# Nanobody edits at a helical surface of Nostoc FliS

Target, the flagellar protein FliS from Nostoc: MNDFTQTFLLRQEAQANLDNLVSNLQTIQTLLQEGQSPTIENIIKESIYLIEKIMPNLAFDNALKLTYLVRFLVNCLLDLETISSDTDKINQTIQEITIWHDTVITIFQSN

Starting nanobody (VHH): QVQLVESGGGLVQSGDSLRLSCTASGRISRFLLMGWYRQAPGKRRELVADIYGNGIIVYADSVKGRFTISRDNTKDTVYLQMNSLKPEDTAVYYCNAIARGTYKQYWGKGTQVTVSS

This is the structural model for those sequences.
Amino acid sequence: MNDFTQTFLLRQEAQANLDNLVSNLQTIQTLLQEGQSPTIENIIKESIYLIEKIMPNLAFDNALKLTYLVRFLVNCLLDLETISSDTDKINQTIQEITIWHDTVITIFQSN
Amino acid sequence: QVQLVESGGGLVQSGDSLRLSCTASGRISRFLLMGWYRQAPGKRRELVADIYGNGIIVYADSVKGRFTISRDNTKDTVYLQMNSLKPEDTAVYYCNAIARGTYKQYWGKGTQVTVSS
């Protein structure tokens, strides 16, 4: 496999992981509004995995931003039961995910 | 269940180097990430450096080029090599780890680093 073919395949994989991360953030918001905690937990875990796959392809400044996103997602996962039982916390979490969703899109679209 | 023990802090002069160590009571290969935070008096705790299980390393902007994080899985230890220390680096440095699967967070008790001018 030559270097050009390998580089192209790595870029396609990185884009797919990004697309899935963006989609997962929106899905977490929808499920929080609907109260489906077991599904939310799995999607949060998948999102953390996707970030790990994406980070090697980023400049350090952007990788740092995604480190804060990982810690945000971990905190959501650990607090999920509490968040899901409190309407104010649901709304606050949805607002924070909206900010992260827009941040992730901006990081990758500016290239 | 998991204990993190920091060592290597102390009082040094501006421009000096220090090496911090964080030894875990279990295998560090089971962590999603390990890293270092610091907290100066009157300030919020801030990220210094993270090292992920997949090998990715991230630094705060304020320490890039001066600090190096590394790990030794055979000793279950993460290191922070701090070069060209500045008075602004004065803080309590905390080891942090997040377990895979459970995503539990673990914190060390911290080690003081003081940099005099």

The site lay on the target's helices, where nonpolar residues such as M55, V70 and V74 sat among charged ones such as E52 and R71. All structures and binding effects described here were computed, and none was measured. Residues are numbered sequentially along each chain, without an antibody numbering scheme.

## Y52→N

Binder Y52, in CDR2, rested against target M55, T67 and V70. The binder bearing Y52→N was predicted to underperform the starting design. No reliable pose emerged, but a short amide probably could not cover this largely nonpolar patch.

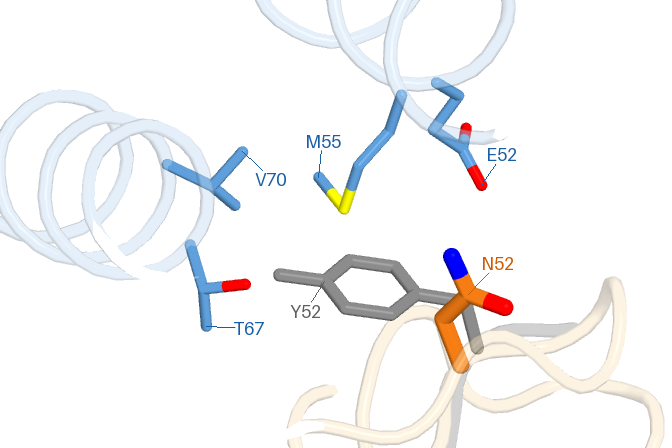
Y52→N beside target E52, M55, T67 and V70, with the old side chain gray, the new one orange and target residues blue. Only one of the repeated predictions is pictured each time, with dashes for its possible hydrogen bonds; the text goes by what most predictions agree on, which may be fewer bonds.

## Y52→Q

Glutamine, one methylene longer than asparagine, replaced the same tyrosine over target M55, T67 and V70. Modeling suggested that, upon Y52→Q, the binder lost affinity. Its placement was again uncertain, and extra reach apparently did not compensate for the missing ring.

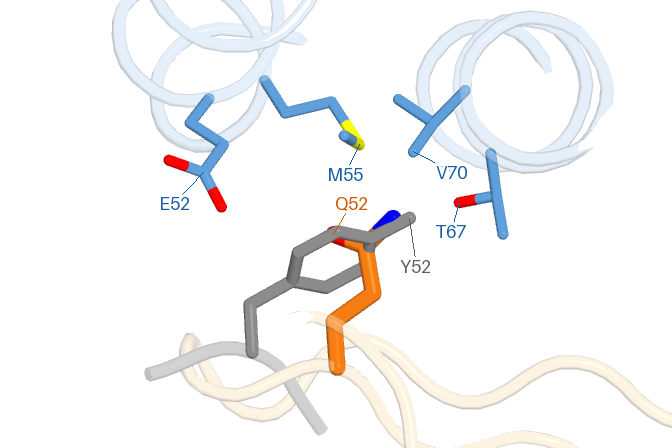
Y52→Q with target E52, M55, T67 and V70.

## D50→L

Binder D50, in CDR2, formed a salt bridge with target R71. If tested, D50→L should come out far behind the starting design. No dependable pose was found. Leucine removed the charge and added bulk, and its size or shape may have fitted poorly here.

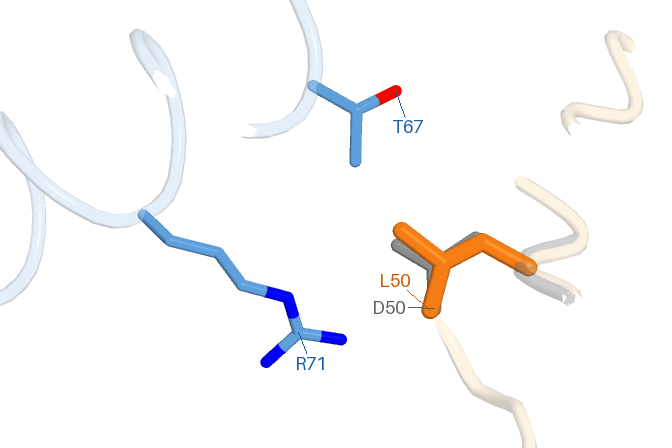
D50→L, laid onto the earlier design's pose, with target T67 and R71.

## Y52→S

Serine kept a hydroxyl but removed the binder's ring from target M55, T67 and V70. The Y52→S binder was predicted to underperform the starting design by a wide margin. It had no reliable pose; so small a side chain presumably left the patch uncovered.

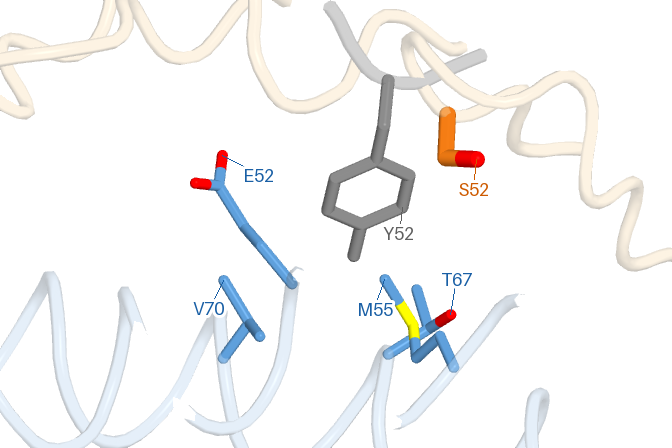
Y52→S with target E52, M55, T67 and V70.

## Y52→L

This candidate offered an aliphatic side chain in place of the tyrosine touching target M55, T67 and V70. Modeling suggested that Y52→L cost the binder affinity. The pose was unresolved, and the result implied that hydrophobicity alone could not replace a broad aromatic face.

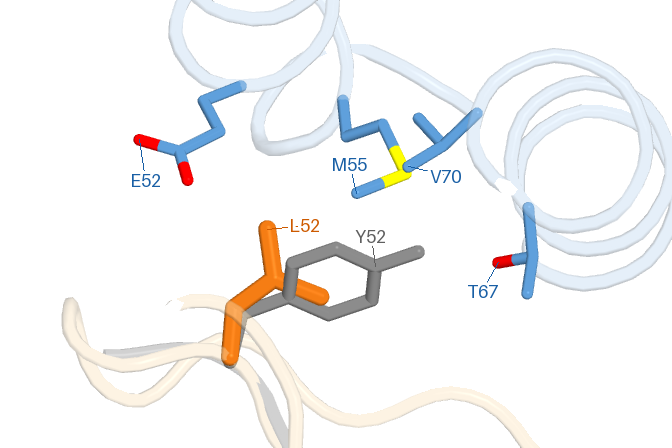
Y52→L, laid onto the earlier design's pose, with target E52, M55, T67 and V70.

## I56→V

Binder I56, in CDR2, lay against target M55. In a test, I56→V would be expected to finish far ahead of the starting design, and the edit was carried forward.

Valine touched both M55 and P56 of the target. Elsewhere, binder D50 gained a hydrogen bond to target T67, and binder Q105 reached target V74. Removing one methylene may have let the loop settle closer while keeping a nonpolar contact.

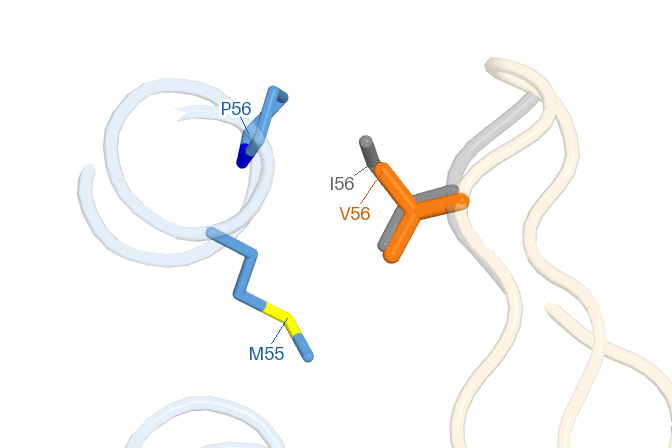
I56→V with target M55 and P56.

## Y103→I

In the best design so far, CDR3 residue Y103 spanned target K45, I48, V74 and L77. The binder bearing Y103→I was predicted to fall far short of that design.

Isoleucine kept these contacts except V74, and the pose shifted. Some contacts formed elsewhere, but binder L47, D50 and Y52 lost their links to target Y68, T67 and M55, respectively. The tyrosine's reach may have helped hold the binder's orientation.

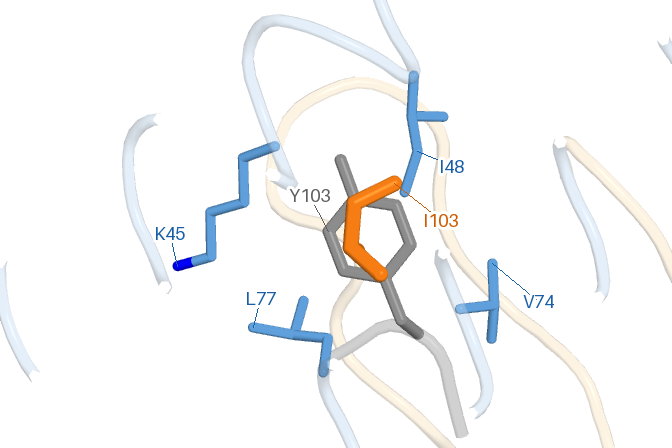
Y103→I with target K45, I48, V74 and L77.

## N96→W

Binder N96, at the base of CDR3, hydrogen-bonded to target R71. Modeling suggested a large loss of affinity upon N96→W.

Tryptophan gave up that bond and leaned on target L78. Binder Y37 stopped packing against target R71, and the L47 and D50 links to target Y68 and T67 disappeared. The bulky ring probably disrupted the polar arrangement around the arginine.

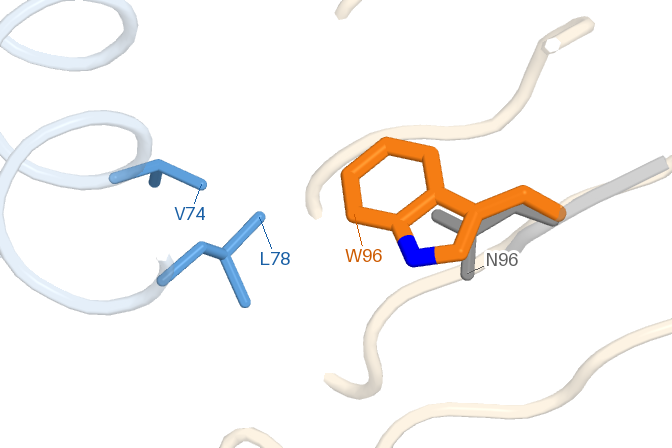
N96→W with target V74 and L78, the old binder laid onto the new pose.

## Y103→H

Histidine put a smaller, more polar ring where binder Y103 met target K45, I48, V74 and L77. If tested, Y103→H should trail the best design so far.

Like isoleucine, histidine kept K45, I48 and L77 but missed V74, again suggesting that reach mattered. A new salt bridge between binder K64 and target D61 evidently did not offset the loss.

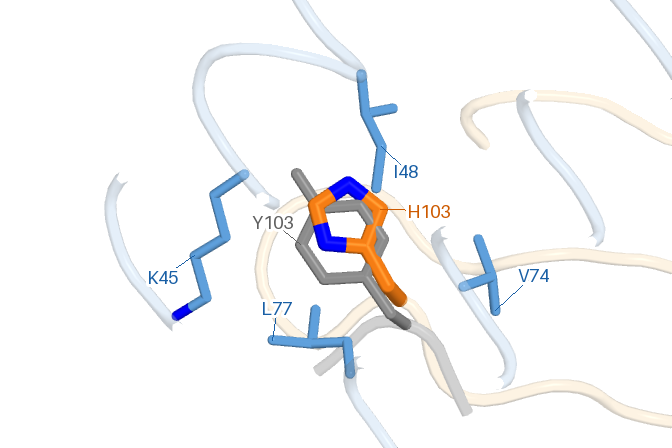
Y103→H with target K45, I48, V74 and L77.

## L33→Y

Binder L33, in CDR1, only grazed target V70 and R71 in the best design so far. The L33→Y binder was predicted to underperform that design severely.

Tyrosine made only marginal contact with target R71 and V74, and the binder moved. Binder L32 and V58 gained contacts, but the same L47, D50 and Y52 links broke as with Y103→I. There was probably too little room for the ring.

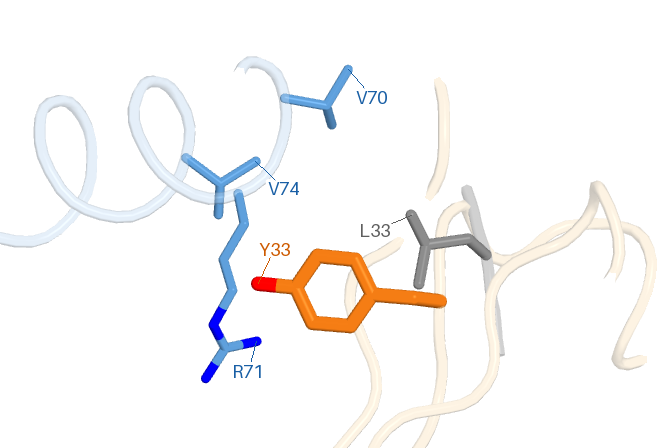
L33→Y with target V70, R71 and V74.

## Y52→W

In the I56→V background, binder Y52 touched target M55 and T67 and hydrogen-bonded to T67. Modeling suggested that, upon Y52→W, the binder gained affinity, and the edit was kept alongside I56→V.

Tryptophan retained those interactions and added target E52 and V70, while binder D50 exchanged its hydrogen bond to T67 for packing. The larger ring likely covered more of the patch while still offering a hydrogen-bond donor.

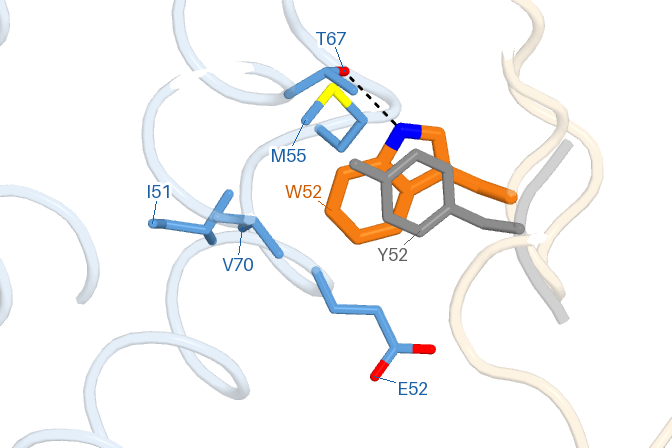
Y52→W with target I51, E52, M55, T67 and V70.

## L32→P

Binder L32, in CDR1, rested on target E52. If tested, L32→P should come out behind the best design so far, now I56→V + Y52→W.

Proline scarcely reached E52, and binder Y103 lost target L77, although a like-charge approach between binder D61 and target D61 also disappeared. Proline's short ring and constrained backbone may have distorted the loop.

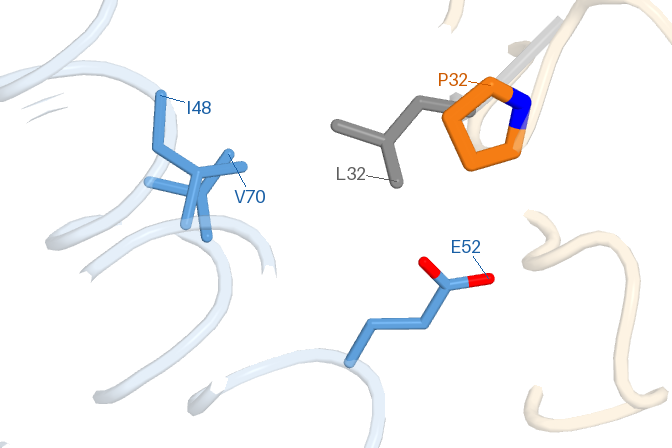
L32→P with target I48, E52 and V70.

## D50→V

Binder D50 now packed against target T67 and still formed its salt bridge with R71. The binder bearing D50→V was predicted to perform like the best design so far, and the edit was not adopted.

Valine kept T67 without the salt bridge. Binder L47 gained target L64, while binder I98 lost target R71. The charge thus appeared dispensable in this background. Valine's compactness might explain the contrast with leucine, although that edit was made before I56→V + Y52→W.

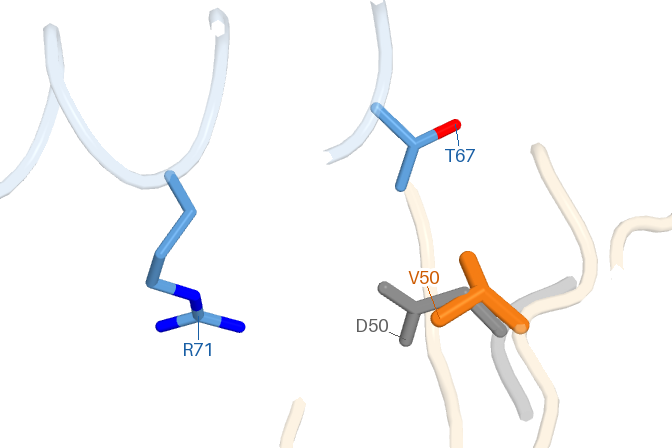
D50→V with target T67 and R71.

## W52→L

Binder W52 covered target E52, M55, T67 and V70 and hydrogen-bonded to T67. Modeling suggested that, upon W52→L, affinity fell sharply. No trustworthy pose remained. Leucine offered neither an aromatic face nor a side-chain donor, consistent with its earlier result.

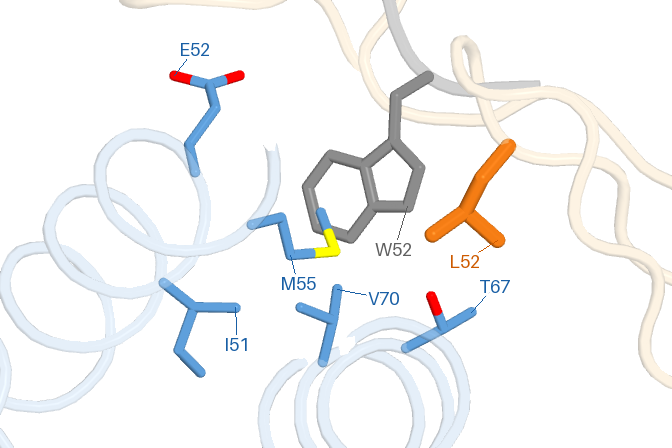
W52→L with target I51, E52, M55, T67 and V70.

## W52→R

Arginine placed a long, positive side chain where the binder's tryptophan met target E52, M55, T67 and V70. If tested, W52→R should finish far behind the best design so far. The binder could not be placed reliably. Any attraction to target E52 apparently failed to replace the ring's packing.

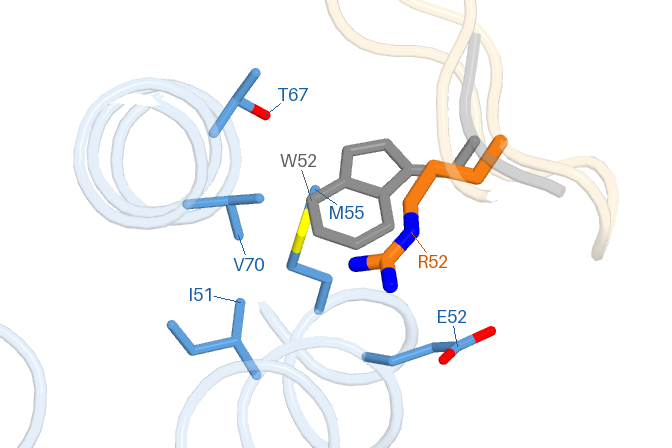
W52→R with target I51, E52, M55, T67 and V70.

## S29→F

Binder S29, in CDR1, had no consistent contact with the target. The S29→F binder was predicted to match the best design so far, and the edit was not retained.

Phenylalanine found no lasting contact either, so it probably lay outside the interface. Nearby, binder L32 traded target E52 for I48, and binder L33 packed against target R71.

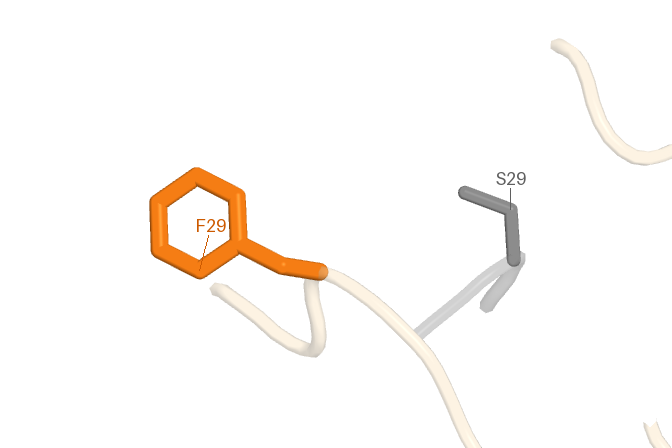
S29→F, with the old binder laid onto the new pose and no target residue close enough to draw.

## Final design

The best design overall carried I56→V + Y52→W. It was predicted to bind far better than the start, with a confidently modeled interface.

Final sequence: QVQLVESGGGLVQSGDSLRLSCTASGRISRFLLMGWYRQAPGKRRELVADIWGNGVIVYADSVKGRFTISRDNTKDTVYLQMNSLKPEDTAVYYCNAIARGTYKQYWGKGTQVTVSS

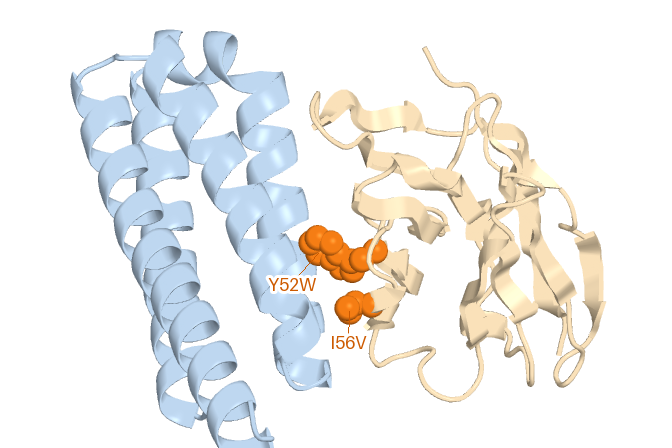
The final complex, with the target pale blue, the binder pale orange and side chains that differ from the start as orange spheres.

## What the target wants from a binder

The predictions favored a large aromatic side chain at binder position 52, preferably tryptophan, covering target E52, M55, T67 and V70 and hydrogen-bonding to T67. Beside it, they favored a compact valine at 56 against target M55 and P56. At 103, tyrosine was preferred to shorter replacements on the patch around target K45, I48 and L77.

Target R71 was held by binder Y37, D50 and N96. The predictions favored keeping the small, polar N96, whereas position 50 accepted aspartate or, in the final background, valine. Binder R100 paired with target E52, though that salt bridge was never probed by an edit.

The predictions argued against non-aromatic residues at 52, bulky rings at 33 or 96, proline at 32 and, at least in the starting background, leucine at 50. An added ring at 29, which did not reach the target, brought no computed benefit.